User: My target is an XRE family transcriptional regulator: MAKRRPDGPWHQYAREIGASIQRHRIDRGLTQEQVAYAAGLTRYTFQKFEKGESMPETPANPSLRNVMAIAQVLGVTLDELVPQPWPDLRAGLPYPPPPTGGA

My starting design is a 78-residue minibinder: SSGMTPEEVEAEFQKQKARFEEIMEANEPYDGVDHMSLSPEQQADADAKESAFDRQYDIFSRVVEMREEVQAEQARNQ

Structure prediction before any mutation:
């Protein structure tokens, strides 16, 4: 079986999101600057998203707002940019989760 | 190179990690900021600092890989 990265399942998926962003950008012949500036970002922030890391061994975590803006610039849906399967991101709670009551 | 001991690789990793963290600190004023909201002077500064980040990312990534290879080698020899 493939060796699991030490920073948990999000780290590997953040790289997959970054690769997805890059693939769609390259497919459209756009530079990093063009996508970043249109999405309201510096290239510094956008580079981190494409690498999937803020530094080696530290996963990037782009905000939902940033991911949506990038999808709009690239002309793709969120499903195309953030593909299945997702890692299980549910928190390991020290206690049972609170009841999800109705009224 | 191929002649580094595990101790030398770890020392190089710590050195490059510290260097890279300084570059991230220098870029902090531009993290998450709309580039078009910056003054021309700020844009030029951001561009220079973005270039430094890009260059040093590749250097640090190679050192991270070297460290992982040393650790994998040690695990196989145990």

Where do they meet?

Advisor: Two binder helices and the loop between them cover a helical patch of the target, including Tyr37, Arg43, Tyr44, Lys48 and Lys51, along with target loop residues such as Thr42, Met55, Pro56 and Glu57. All structures and binding changes here are computed predictions, not observations.

User: Binder Glu50 lies against target Arg43 and Tyr44, forming a salt bridge with the arginine, while Phe60, also in helix 2, rests on target Met55 and Pro56. Would you expect E50M with F60M to loosen the hold?

Advisor: Yes, the predicted hold loosens, so the start remains the incumbent, the best design so far. The variant has no reliable placement on the target, and neither mutation can be blamed alone.

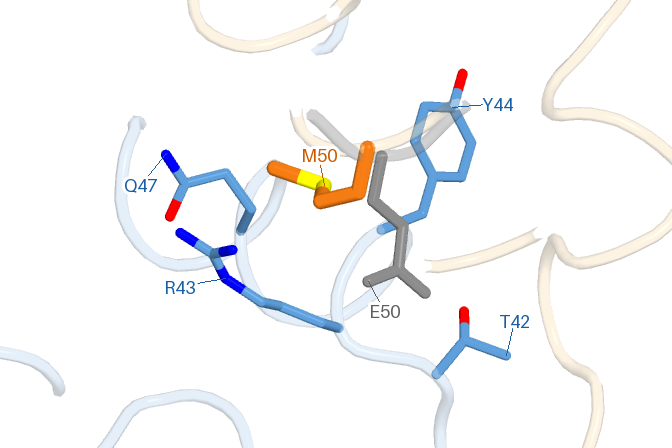
E50M near target Arg43 and Tyr44, with the old side chain gray, the new one orange and target residues blue. Here and below, any dashes link polar atoms that lie close in one sampled model; a bond that most other predictions lack is treated as absent in the text.

User: Binder Asn27 in helix 1 and Asp31 in the loop both touch target Tyr44. Asp31 also hydrogen-bonds to target Thr45 and pairs with Lys48. Is it true that N27S with D31N would leave binding unaffected?

Advisor: No, predicted binding drops sharply. The bound arrangement is uncertain. Removing the charge facing Lys48 may contribute, as may shortening residue 27.

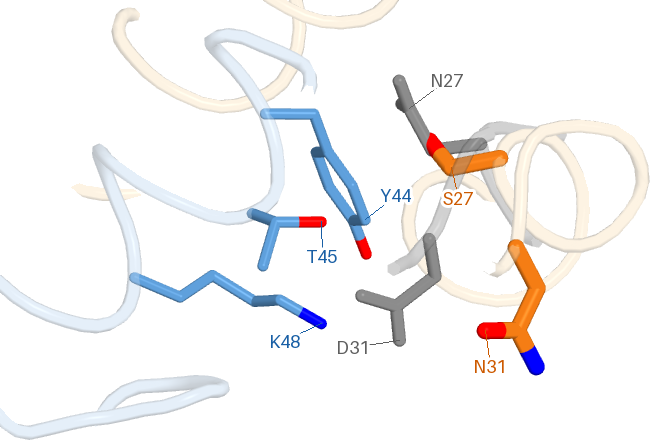
N27S and D31N overlaid on the earlier pose, near target Tyr44, Thr45 and Lys48.

User: Binder Met24, in helix 1, contacts target Met55. Is the M24L variant worth synthesizing for tighter binding?

Advisor: No, it is predicted to bind far worse. No dependable complex emerges, but branched leucine may fit poorly where flexible methionine can adapt.

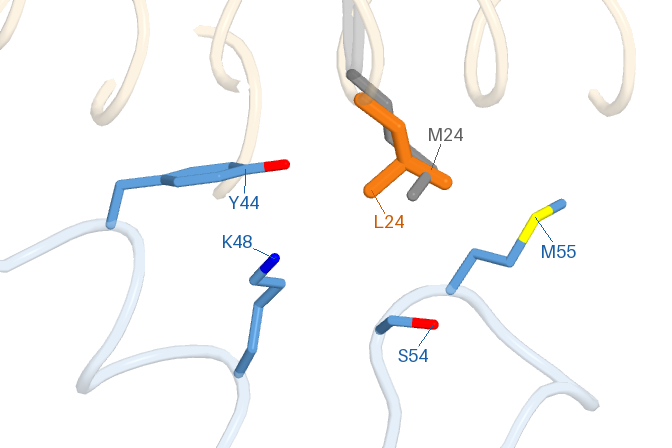
M24L overlaid on the earlier pose, near target Ser54 and Met55.

User: Back to binder Asp31, which engages target Tyr44, Thr45 and Lys48. How would D31P change the interaction?

Advisor: It is expected to weaken it greatly. The new contacts are unclear, though proline cannot form aspartate's salt bridge or side-chain hydrogen bond, and its ring may distort the loop.

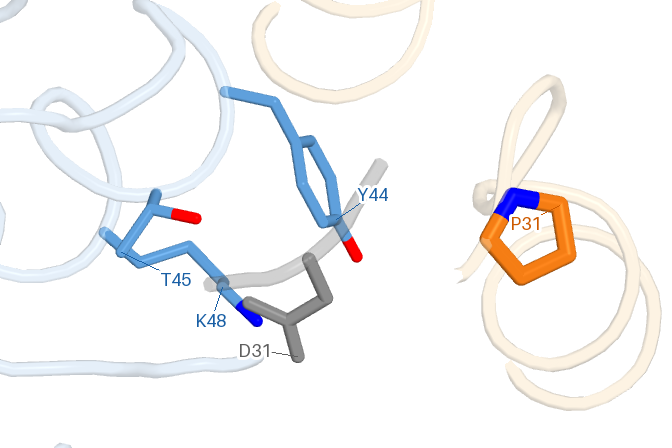
D31P overlaid on the earlier pose, near target Tyr44, Thr45 and Lys48.

User: M24Y replaces the binder methionine beside target Met55. Rate it as positive, negative or null for affinity.

Advisor: Strongly negative, by prediction. The variant cannot be placed with confidence; a rigid ring with a polar tip may be hard to accommodate here.

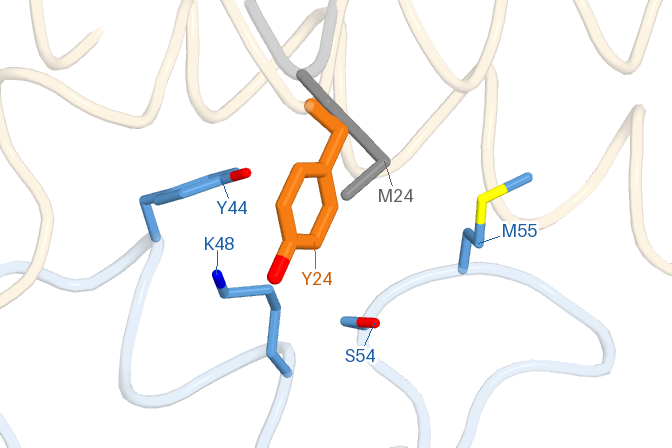
M24Y overlaid on the earlier pose, near target Ser54 and Met55.

User: Binder Glu21 in helix 1 has no steady target contact, while Phe53 in helix 2 nestles against target Tyr44, Gln47 and Lys48. Would E21L with F53L loosen the hold?

Advisor: Yes, the computed hold is much looser. No trustworthy pose shows why. Losing the broad aromatic face at 53 is a plausible cause, but E21L could also matter.

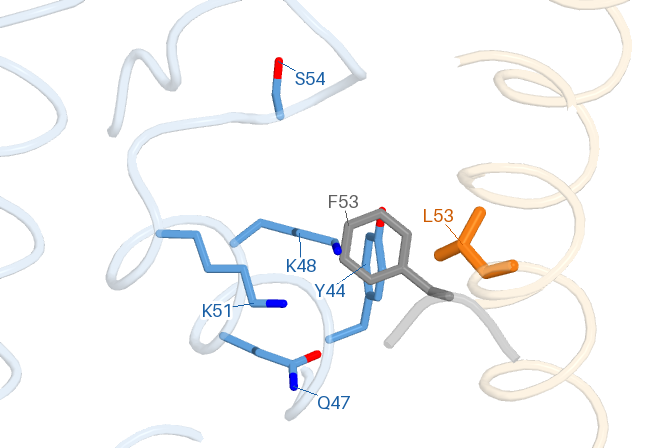
F53L near target Tyr44, Gln47 and Lys48.

User: F53Y adds a hydroxyl to that same binder ring beside target Tyr44, Gln47 and Lys48. Would binding be unaffected?

Advisor: No, predicted binding rises, and this variant becomes the incumbent. Tyr53 keeps those contacts and adds a hydrogen bond to the backbone of target Ser54. The hydroxyl probably supplies a polar anchor without sacrificing the ring's fit.

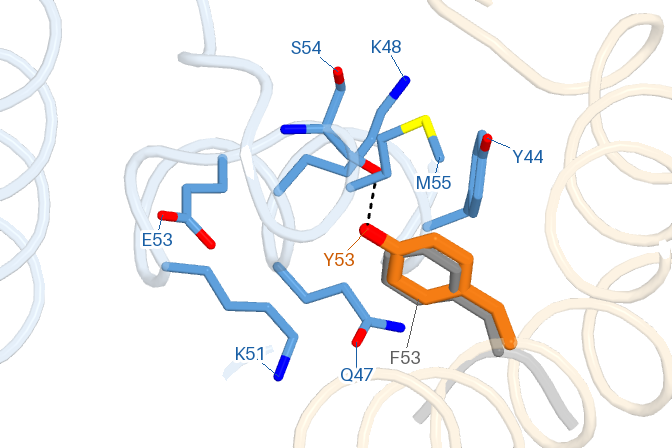
F53Y near target Tyr44, Gln47, Lys48 and Ser54.

User: In this incumbent, binder Glu50 touches target Tyr44 and pairs with Arg43, but also lies near target Glu33. Is E50A worth making?

Advisor: Yes, it is predicted to bind better, and it joins F53Y in the incumbent. Ala50 still touches Arg43 and Tyr44. Binder Ser51 and the backbone of Asp47 now hydrogen-bond to Arg43, and binder Tyr30 settles against target Thr42. Relief from repulsion by Glu33, together with these contacts, seems to outweigh the lost salt bridge.

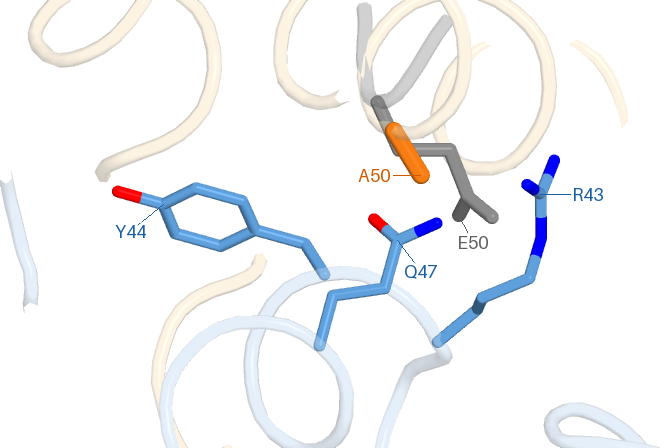
E50A near target Arg43, Tyr44 and Gln47.

User: In the binder loop, Asp31 engages target Tyr44, Thr45 and Lys48, and His35 leans on target Tyr37 and Thr42. How would D31Q with H35E change the interaction?

Advisor: The modelled interaction weakens greatly, so neither is kept. Gln31 makes only a hydrogen bond to Lys48, and Glu35 retains only Tyr37. Binder Asp47 loses a hydrogen bond to Tyr37 and gains a salt bridge with target Arg43, while approaching the like-charged Glu33. The loop probably loses much of its grip, though each mutation's share is unknown.

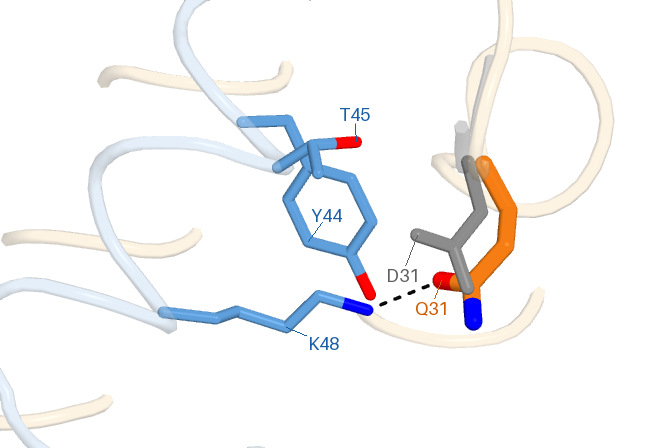
D31Q near target Tyr44, Thr45 and Lys48.

User: In helix 1, binder Phe13 has no steady target contact, and Phe20 covers target Met55 and Pro56. How do you rate F13Y with F20M for affinity?

Advisor: Positive, by prediction, and both enter the incumbent. Tyr13 touches and hydrogen-bonds to target Glu57, while Met20 preserves the contacts with Met55 and Pro56. The added hydrogen bond could explain the gain, but so could a better fit from methionine.

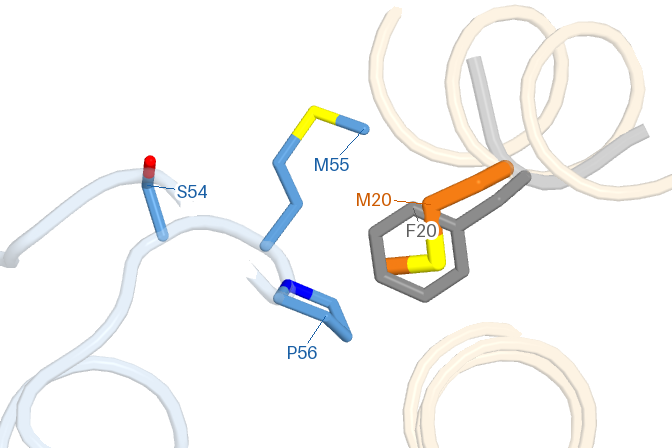
F20M near target Ser54, Met55 and Pro56.

User: Binder Phe60 also rests on target Met55 and Pro56. Would you expect F60L to loosen the hold?

Advisor: No, the predicted hold is about the same, and the incumbent keeps Phe60. Leu60 reaches only Pro56, and binder Met20 loses Pro56, but binder Lys17 now meets Met55. That rearrangement may compensate for the smaller side chain.

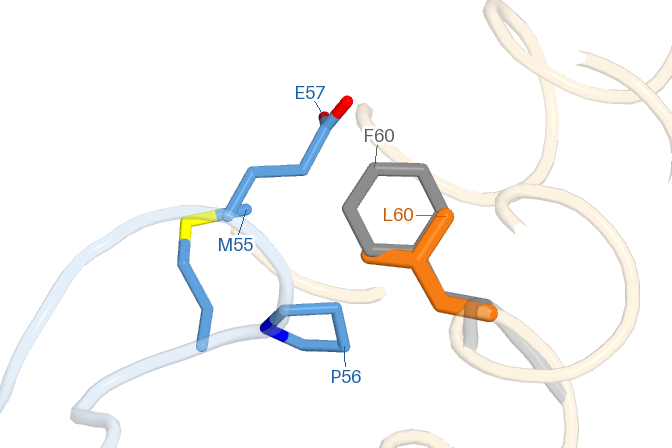
F60L near target Met55, Pro56 and Glu57.

User: Binder Val33, in the loop, shares a backbone-to-backbone hydrogen bond with target Thr42. Is it true that V33S would leave binding unaffected?

Advisor: Yes, essentially unaffected in the prediction, so Val33 stays. Serine keeps the bond, presumably because it needs no side-chain atoms. A salt bridge appears between binder Glu68 and target Arg4 without evident benefit.

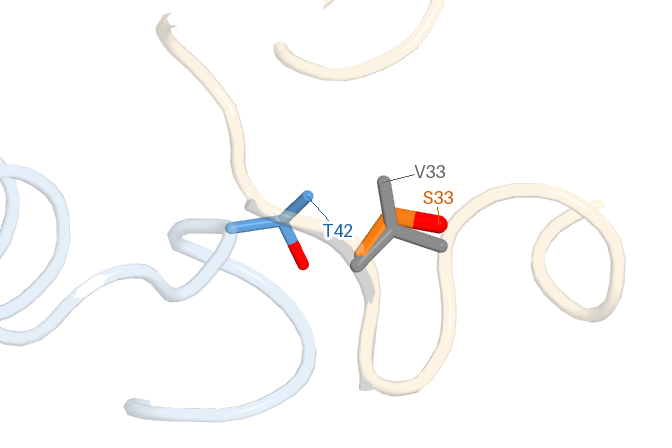
V33S beside target Thr42.

User: Binder Glu65, in helix 2, makes no lasting contact with the target. Is E65R worth synthesizing for tighter binding?

Advisor: Probably not; computed binding looks unchanged, and the incumbent stands. Arg65 finds no steady partner either, which likely explains why reversing the charge matters so little.

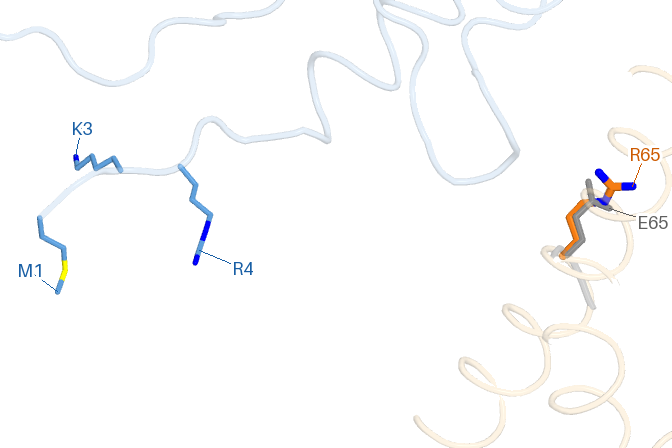
E65R with target Met1, Lys3 and Arg4.

User: Binder Met24 now touches both Ser54 and Met55 of the target. How would M24F change the interaction?

Advisor: It is predicted to weaken it, so Met24 stays. Phe24 touches the same residues, and binder Tyr30 gains a backbone hydrogen bond to target Thr45, but binder Phe60 loses Met55. Together with the leucine and tyrosine variants, this suggests that methionine's slender, flexible shape matters more than hydrophobicity alone.

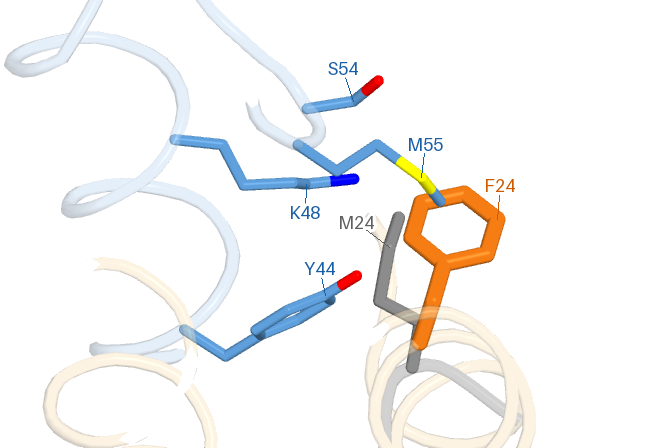
M24F near target Ser54 and Met55.

User: Binder His35 sits against target Tyr37 and Thr42. Rate H35F as positive, negative or null.

Advisor: Strongly negative for predicted affinity, so it is not kept. With no credible bound structure, the contacts offer no explanation. Histidine's smaller size or polarity may be needed.

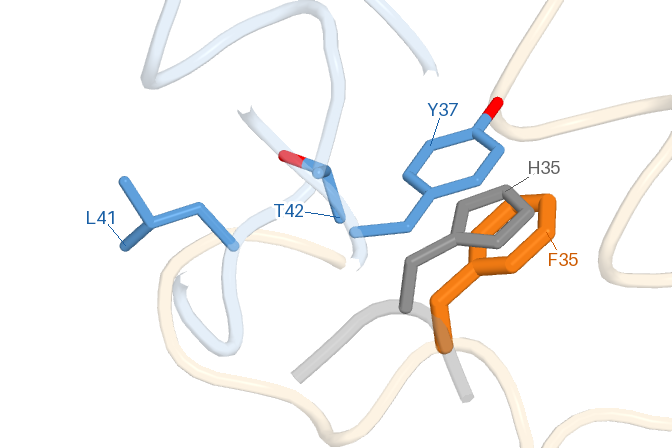
H35F overlaid on the earlier pose, near target Tyr37, Leu41 and Thr42.

User: Binder Asp47, in helix 2, lies near target Glu33 and holds target Arg43 through a salt bridge and a backbone hydrogen bond. Would D47L loosen the hold?

Advisor: Yes, the modelled hold loosens greatly, and Asp47 stays. The variant's position is unresolved, but losing the pairing with Arg43 may cost more than escaping Glu33 saves.

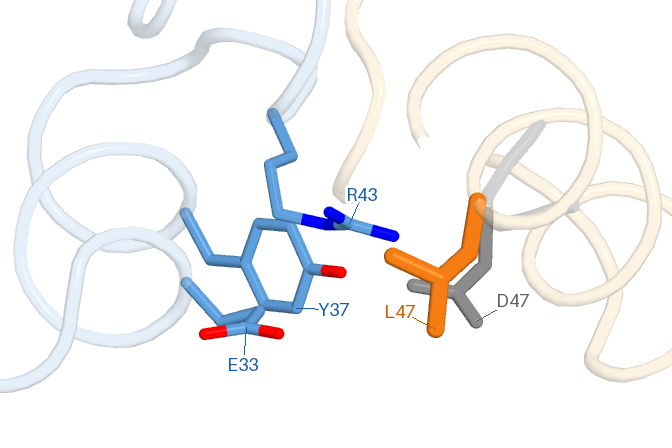
D47L overlaid on the earlier pose, near target Glu33, Tyr37 and Arg43.

User: Binder Tyr57, in helix 2, contacts target Lys51, Met55 and Pro56 and hydrogen-bonds to target Glu53. Would Y57F, combined with D47L at the aspartate facing Arg43, leave binding unaffected?

Advisor: No, predicted binding falls steeply, and neither is kept. No convincing complex forms. Phenylalanine lacks the hydroxyl for bonding to Glu53, but D47L alone already causes a large drop, so the effect of Y57F is unknown.

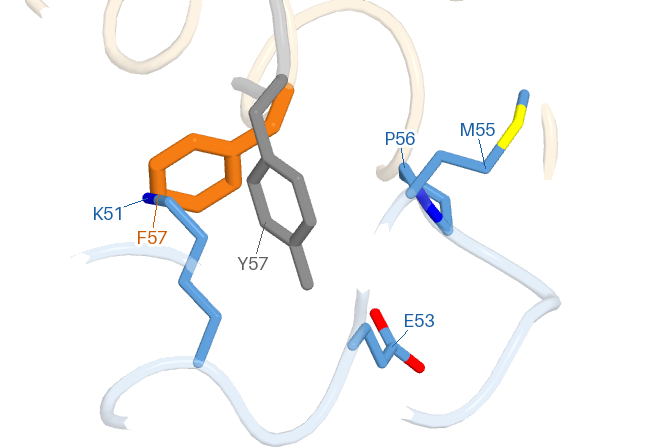
Y57F overlaid on the earlier pose, near target Lys51, Glu53, Met55 and Pro56.

User: Which design is best overall?

Advisor: The incumbent carrying F13Y, F20M, E50A and F53Y. It is predicted to bind far better than the start, with a confidently modelled interface.

Its sequence is: SSGMTPEEVEAEYQKQKARMEEIMEANEPYDGVDHMSLSPEQQADADAKASAYDRQYDIFSRVVEMREEVQAEQARNQ

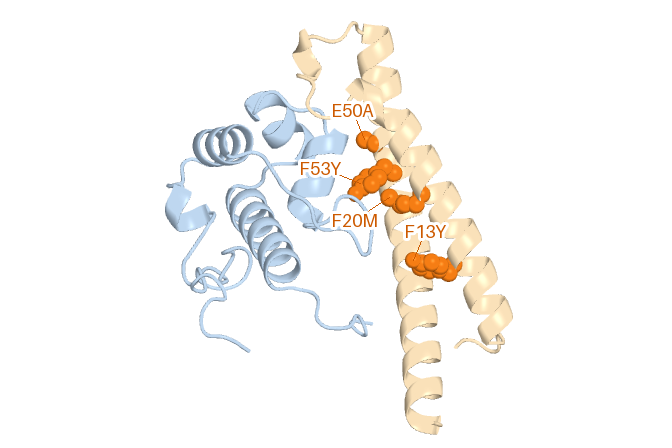
The final complex, with the target pale blue, the binder pale orange and side chains that differ from the start as orange spheres.

User: What does this target want from a binder?

Advisor: The predictions favor hydrophobic cover over target Met55 and Pro56, supplied by binder Met20, Met24, Tyr57 and Phe60. Position 24 prefers methionine to leucine, phenylalanine or tyrosine, whereas 60 tolerates leucine.

They also favor rings that both pack and hydrogen-bond. Binder Tyr53 is the clearest case, lying against target Tyr44, Gln47, Lys48 and Lys51 while bonding to the backbone of target Glu53 and Ser54. Binder Tyr13 reaches target Glu57, though its benefit is seen only together with Met20.

Charge needs careful placement. The favored design keeps binder Asp31 opposite target Lys48 and Asp47 opposite target Arg43, while binder Asp54, which no variant tests, pairs with target Lys51. At binder position 50, small, neutral alanine does better than glutamate despite giving up a salt bridge.

In the binder loop, the predictions favor keeping His35 and the backbone bond from position 33 to target Thr42, which valine or serine can supply. They argue against proline at 31, phenylalanine at 35 and leucine at 47, each of which puts a nonpolar side chain where the best design uses a polar one.